Single swaps in a nanobody against a thermonuclease family protein

The target is a thermonuclease family protein from the Brucella/Ochrobactrum group.

Target sequence: MRETPSSSSFYAPSDAKTVTKPAKPSGSIAGRASVIDADTIEIHGQRIRIWGIDAPEGAQTCKDASGSEYRCGQIGSMKFASYLDEAQPIICAQRDVDRYSRIVASCVNTIGQDLATWLVRNGHALDWPMYSKGAYSRAQSEAKNRKAGIWQGTFVEPWEWRKLRKGAM

Starting nanobody, numbered sequentially along the chain: EVQLVESGGGLVQPGGSLTLSCAASGFTISTYLLAWYRQAPGKKRELVAYITDEGDTYYMKSVKGRFTISRDNAKNSVYLQMNSLRAEDTAVYYCAALGGGRPGFYWGQGTLVTVSS

Co-folded model of the target and the binder:
Amino acid sequence: MRETPSSSSFYAPSDAKTVTKPAKPSGSIAGRASVIDADTIEIHGQRIRIWGIDAPEGAQTCKDASGSEYRCGQIGSMKFASYLDEAQPIICAQRDVDRYSRIVASCVNTIGQDLATWLVRNGHALDWPMYSKGAYSRAQSEAKNRKAGIWQGTFVEPWEWRKLRKGAM
Amino acid sequence: EVQLVESGGGLVQPGGSLTLSCAASGFTISTYLLAWYRQAPGKKRELVAYITDEGDTYYMKSVKGRFTISRDNAKNSVYLQMNSLRAEDTAVYYCAALGGGRPGFYWGQGTLVTVSS
Repeated sequence: MRETPSSSSFYAPSDAKTVTKPAKPSGSIAGRASVIDADTIEIHGQRIRIWGIDAPEGAQTCKDASGSEYRCGQIGSMKFASYLDEAQPIICAQRDVDRYSRIVASCVNTIGQDLATWLVRNGHALDWPMYSKGAYSRAQSEAKNRKAGIWQGTFVEPWEWRKLRKGAM
Repeated sequence: EVQLVESGGGLVQPGGSLTLSCAASGFTISTYLLAWYRQAPGKKRELVAYITDEGDTYYMKSVKGRFTISRDNAKNSVYLQMNSLRAEDTAVYYCAALGGGRPGFYWGQGTLVTVSS
């Protein structure tokens, strides 16, 4: 029986037997970044997934303080794009490669601010403890206390939202 | 305890040279991206240069051709050679390290460079 291996971070449904994708070499990528969404950027044609956080999906809505729906995924991406434009270039240190061949990285801007910390502190992304082991929990508590971004109202966590959408016909 | 300690700052005349050093302790720099940032009075901190764990370098336009970043993993240290110094290079210079499964930089405490006649 022929089996194909899967990526190291996300196991294939059949088990831990994997197709090992060529790992990108350890290292860094830097340059002018564009925003794909609030947890994904692109530098020189290379997509980079920001490590340890999860942002509302582009189609995802949240509820504001009055209970009205708004497109929190799109708003977060727009705020992130404005923030990046003010502080280029972006420097990313690769931590991993995911099963979609995206670089997973920690990234900082030209003034030394961590992008993930800024996103979480402003309520545009959540700490993703499964991967971060709580690395952004303090920034998230600050966002909650200030009712920043998605904390202004209610929302479904992006990882739960994806499960709900996946289960819908 | 994780530390980065800069040294080598001081007063230098325009056109002069200075070498900054940064010694790391409490962690091994070999898998880290290392950078120098600077902050002039009244200005935001800005990137100067970085060097990857593989030795690739990057320099901001304002310093390219005048500054050279290097690393010595055996001495757990990073260096910045600054040549052809200008008044606008006056700043506190910070050593920084990125990597090791944590968000953001480890930061040094800074060393002052003053370029003045």

All structures and effects on binding described here come from computed models of the complex, not from measurements.

The first variant carries D53T in CDR2, and predicted binding is essentially unchanged. The aspartate only grazes target loop residues S26 and G27, and threonine still grazes G27, so little is lost. The starting nanobody remains the reference, the best design so far and the one on which each new swap is made.

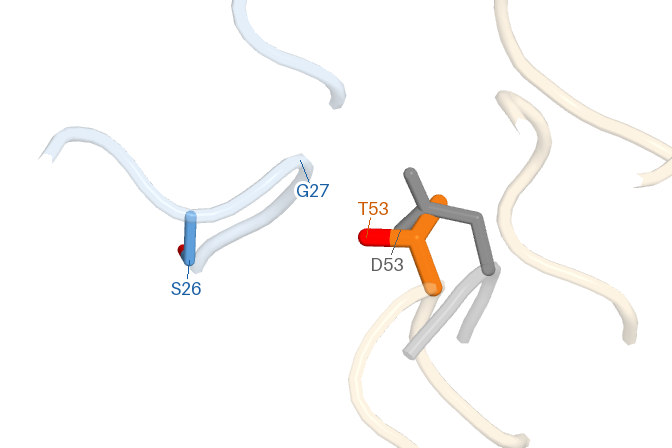
D53T beside target S26 and G27, with the old side chain in gray, the new one in orange and target residues in blue. Each close-up shows one of several predicted models, with close polar atoms joined by dashes; the text counts only contacts that most of the models share.

G104V, in CDR3, is predicted to impair binding severely. The glycine backbone forms a hydrogen bond to target D114, whereas the valine variant cannot be placed reliably on the target. A branched side chain may crowd this spot or disfavor a backbone shape that glycine permits.

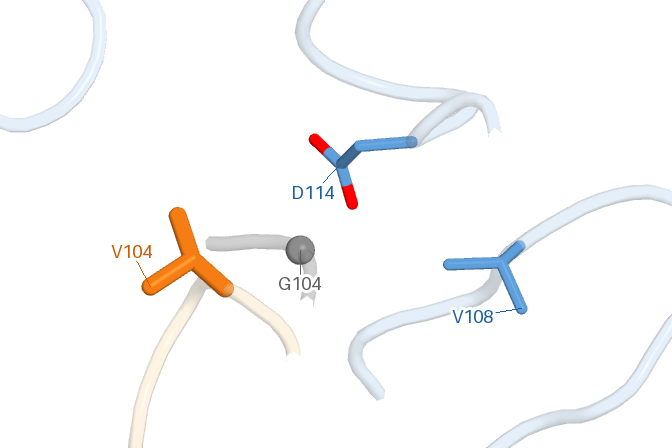
G104V with target V108 and D114.

With E54D in CDR2, predicted affinity stays about level. Glutamate rests against target S26, and the shorter aspartate scarcely reaches it, which suggests that this contact contributes little.

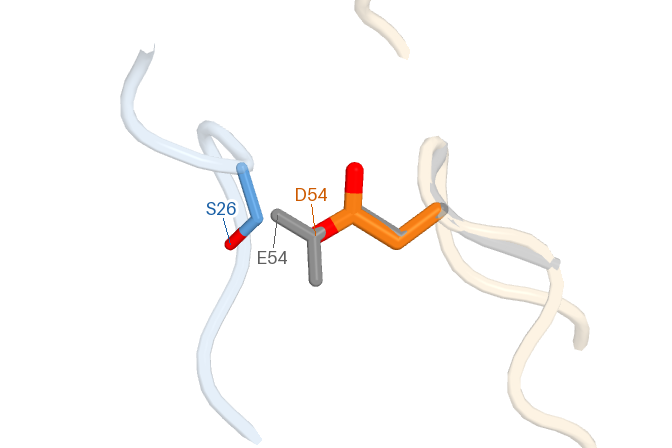
E54D near target S26, with the old binder laid onto the new pose.

The CDR3 swap F105I makes predicted binding weaker. The phenylalanine lies against target V108 and G112. Isoleucine is also hydrophobic, but its variant has no trustworthy modelled pose, so the cause remains uncertain.

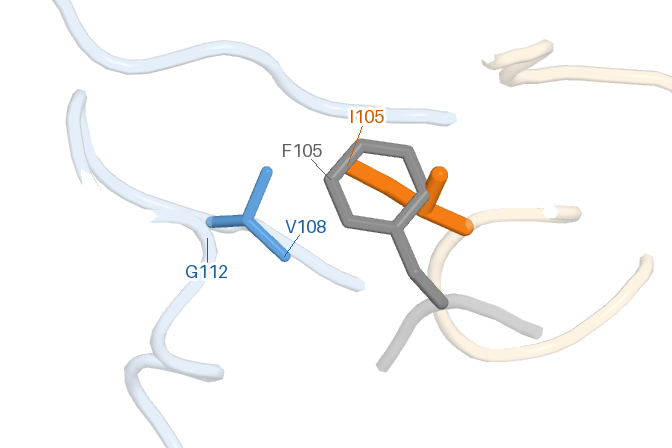
F105I with target V108 and G112.

F105V, at the same position, leaves predicted binding much as it was. Valine keeps the contact with target V108 and gives up G112. The aromatic ring thus seems dispensable, though the contacts do not explain why valine is tolerated and the similar isoleucine is not.

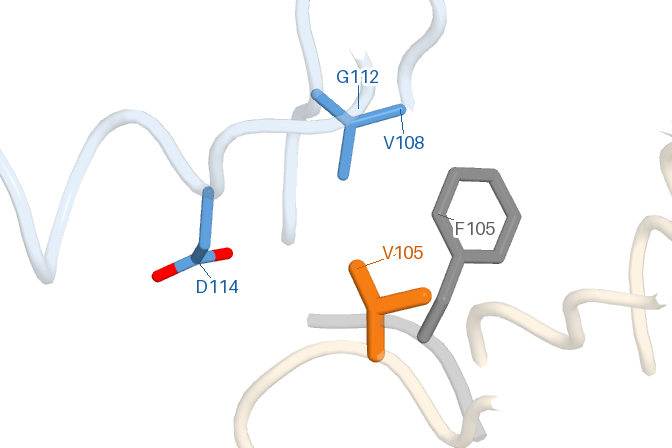
F105V with target V108, G112 and D114.

With Y50R in CDR2, predicted affinity decreases sharply. The tyrosine covers A30 and I91, nonpolar residues on the target's strands, and the arginine variant finds no dependable placement. A flexible, charged side chain is probably a poor substitute for a ring on this surface.

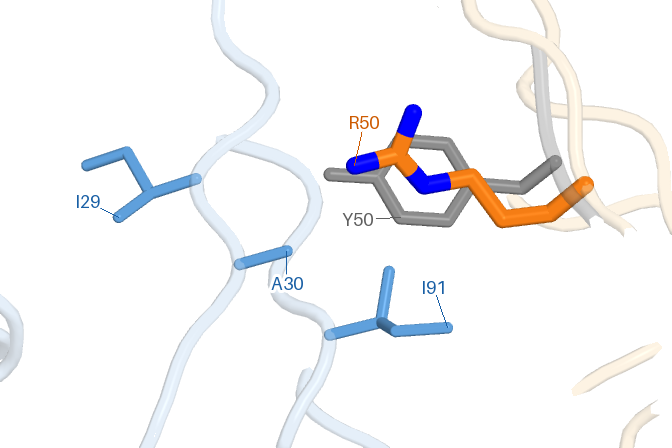
Y50R with target I29, A30 and I91.

E54T has no appreciable effect on predicted binding. Threonine loses the glutamate's contact with target S26 and makes no lasting one of its own. Together with E54D, this suggests that binder position 54 is peripheral.

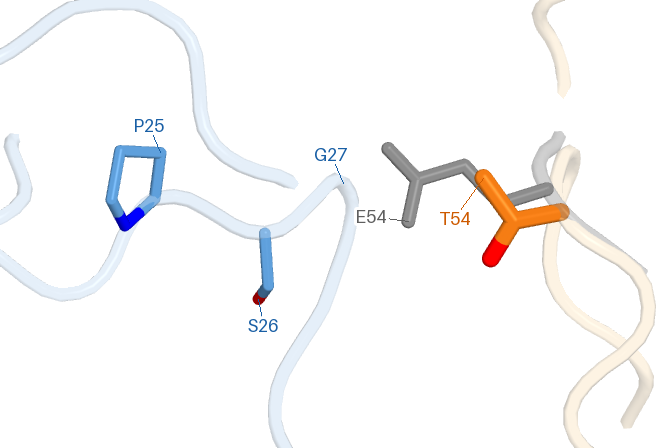
E54T with target P25, S26 and G27.

P103Y, in CDR3, is predicted to impair binding. Proline sits against target A135 and Y136, while tyrosine merely brushes target R95. The nanobody also shifts, bringing its M60 against target T110 and taking its T52 off target S28. The large ring apparently cannot use the space that proline occupies.

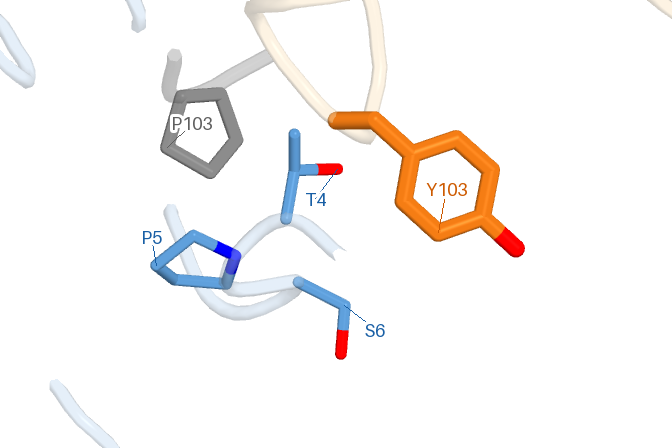
P103Y with target T4, P5 and S6, the old binder laid onto the new pose.

For P103S, predicted affinity is close to that of the reference. Serine loses target A135 but stays against Y136 and forms a hydrogen bond to it. Small size may therefore matter more here than the rigidity of proline.

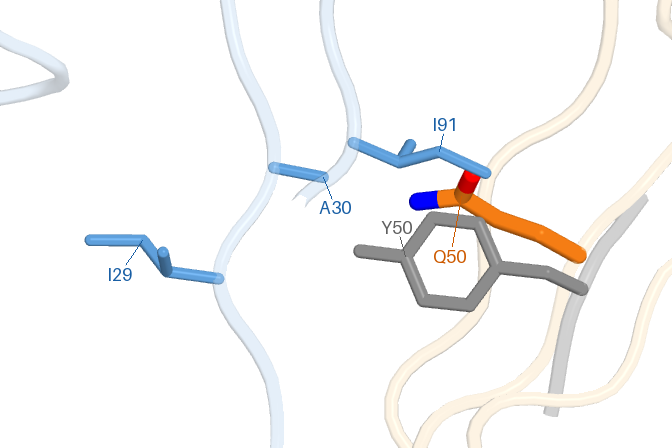
P103S with target W51, R95, S106, D114, T117, A135 and Y136.

Predicted binding is much weaker with Y50Q. The tyrosine's packing against target A30 and I91 gives way to an unreliable model of the complex. Since glutamine is neutral, charge alone cannot account for both outcomes at this position, and loss of the aromatic surface is the likelier common cause.

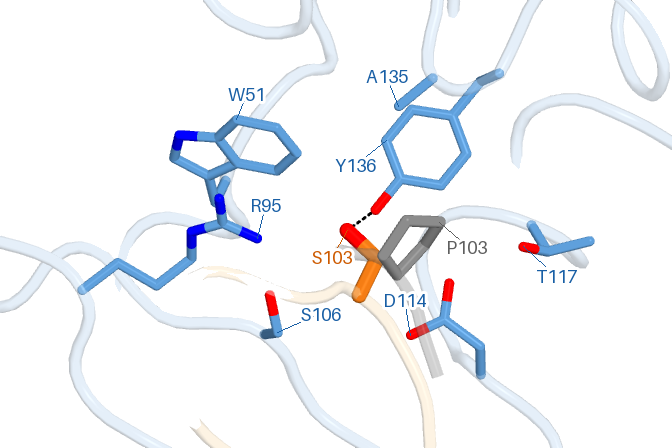
Y50Q with target I29, A30 and I91.

D53P is predicted to impair binding greatly. The aspartate's faint contacts with target S26 and G27 hardly explain so large an effect, and the variant has no credible pose to inspect. Proline restricts the backbone and lacks an amide hydrogen, so it may distort CDR2.

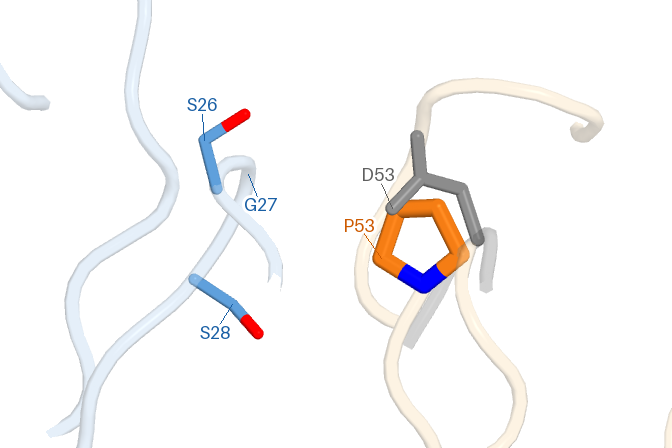
D53P with target S26, G27 and S28.

In CDR3, L98R brings a large decrease in predicted affinity. Leucine nestles against A93 and V108 on the target's strands, and with arginine the nanobody's placement becomes uncertain. Burying a charge against these nonpolar side chains would probably be costly.

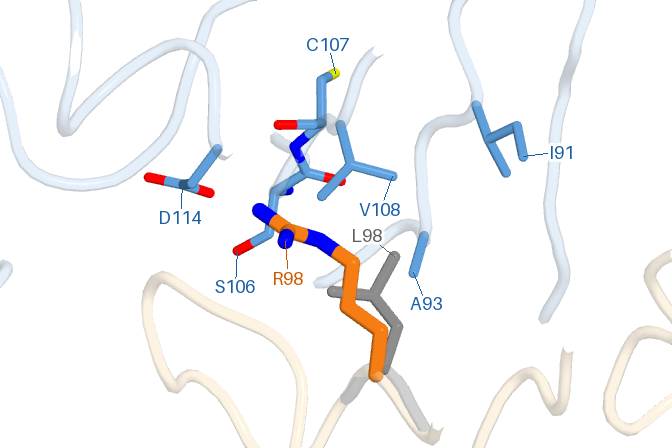
L98R with target I91, A93, S106, C107, V108 and D114, the variant laid onto the earlier design's pose.

The CDR2 swap D56T is predicted to be roughly neutral for binding. Neither side chain makes a persistent contact with the target, which fits that indifference. The starting nanobody is still the reference.

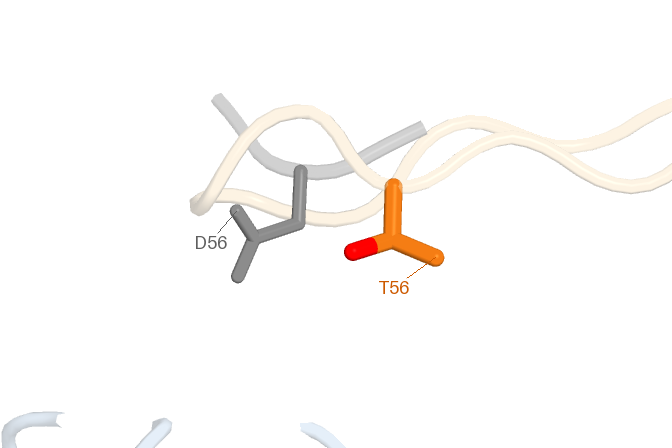
D56T, with no target residue close enough to be drawn.

L98F is predicted to improve binding. Phenylalanine retains the leucine's contacts with target A93 and V108 and also reaches I91. The larger nonpolar side chain probably covers this patch more fully, outweighing the loss of contacts between binder T52 and target S28 and between binder P103 and target A135. This variant becomes the reference.

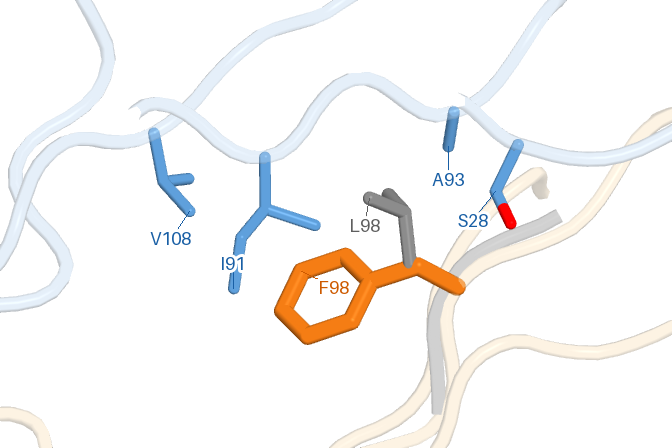
L98F with target S28, I91, A93 and V108, the old binder laid onto the new pose.

When F105G is added, predicted affinity increases. In the reference, binder F105 now lies against target S106. Glycine makes no consistent target contact, but the backbone of binder G100 gains a hydrogen bond to target R95. Removing the ring may let CDR3 settle differently, an effect that could depend on having F98. The new reference carries L98F and F105G.

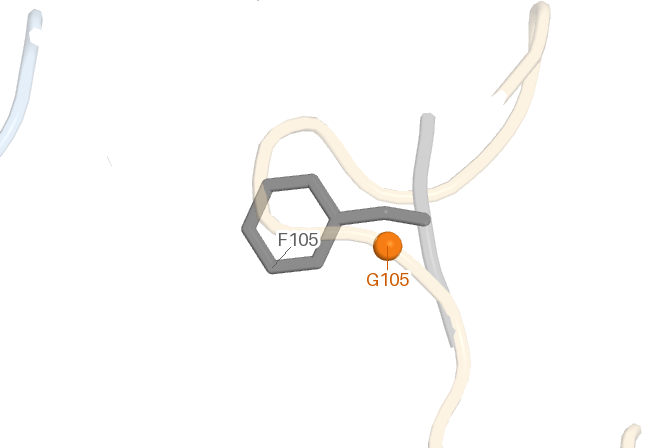
F105G, with the old binder laid onto the new pose and no target residue close enough to be drawn.

With D53E, predicted binding is stronger. In the current reference, the aspartate touches target S26 and forms a hydrogen bond to it. Glutamate instead forms hydrogen bonds to both the backbone and the side chain of target S28. Its extra methylene presumably lets the same charged group reach better-placed partners on the strand. D53E joins the reference.

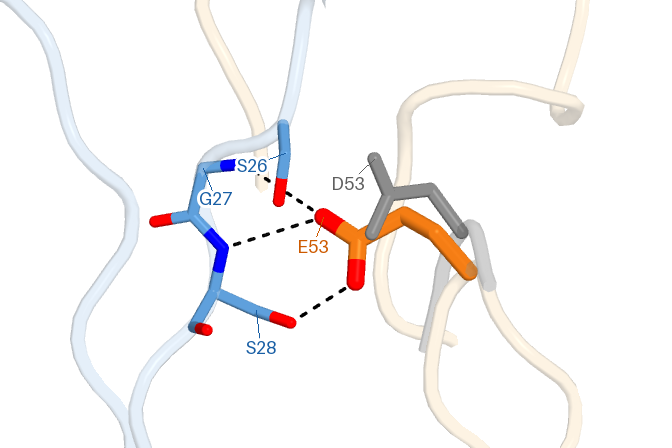
D53E with target S26, G27 and S28.

E53Y decreases predicted affinity. The hydrogen bonds to target S28 disappear, and tyrosine only skims target P25 through S28. Binder M60 also loses its contact with target P89. Added bulk seems unable to replace a well-placed carboxylate, and the reference keeps E53.

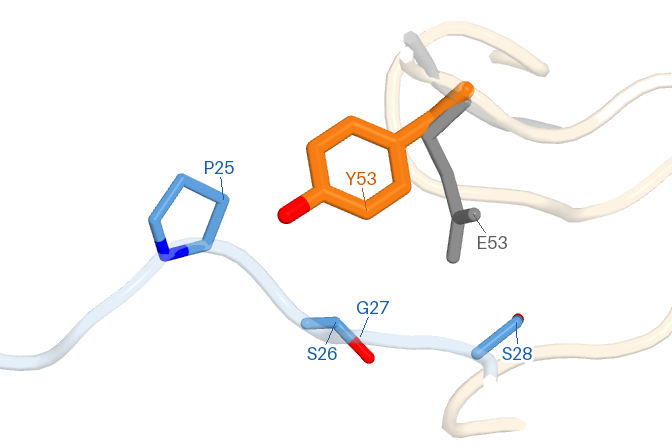
E53Y with target P25, S26, G27 and S28.

The best design combines D53E, L98F and F105G. Its predicted binding is much stronger than that of the starting nanobody, and its interface is modelled with confidence.

Final sequence: EVQLVESGGGLVQPGGSLTLSCAASGFTISTYLLAWYRQAPGKKRELVAYITEEGDTYYMKSVKGRFTISRDNAKNSVYLQMNSLRAEDTAVYYCAAFGGGRPGGYWGQGTLVTVSS

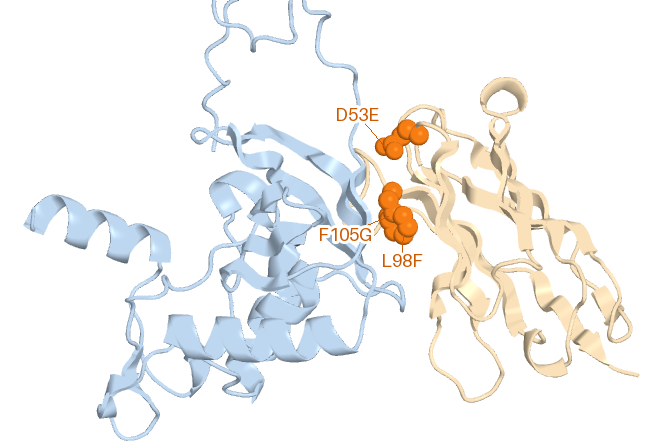
The whole final complex, with the target in pale blue, the binder in pale orange and the side chains that differ from the start as orange spheres.

Against this target, the predictions favor hydrophobic cover for the strand residues A30, I91 and V108. Aromatic rings at binder positions 50 and 98 serve best among the residues tried, with Y50 on target A30 and I91, and F98 on target I91 and V108. Beside this patch, glutamate is favored at binder position 53, where it forms hydrogen bonds to target S28.

Other contacts appear in the final model but are untested by swaps. Binder framework residues Y37 and L47 pack along the target loop around T110 and form hydrogen bonds to the backbone of target N109 and T110, respectively. Binder L33 meets target S28 and I91, while binder Y58 and M60 rest on target P89.

Toward the end of CDR3, the predictions favor small residues: proline or serine at 103, glycine at 104 and, alongside F98, glycine at 105. In the final model this loop reaches target R95 through a backbone hydrogen bond from G101. Binder positions 54 and 56 tolerate the swaps tried. The models argue against arginine or glutamine at 50, proline or tyrosine at 53, arginine at 98, tyrosine at 103, valine at 104 and isoleucine at 105.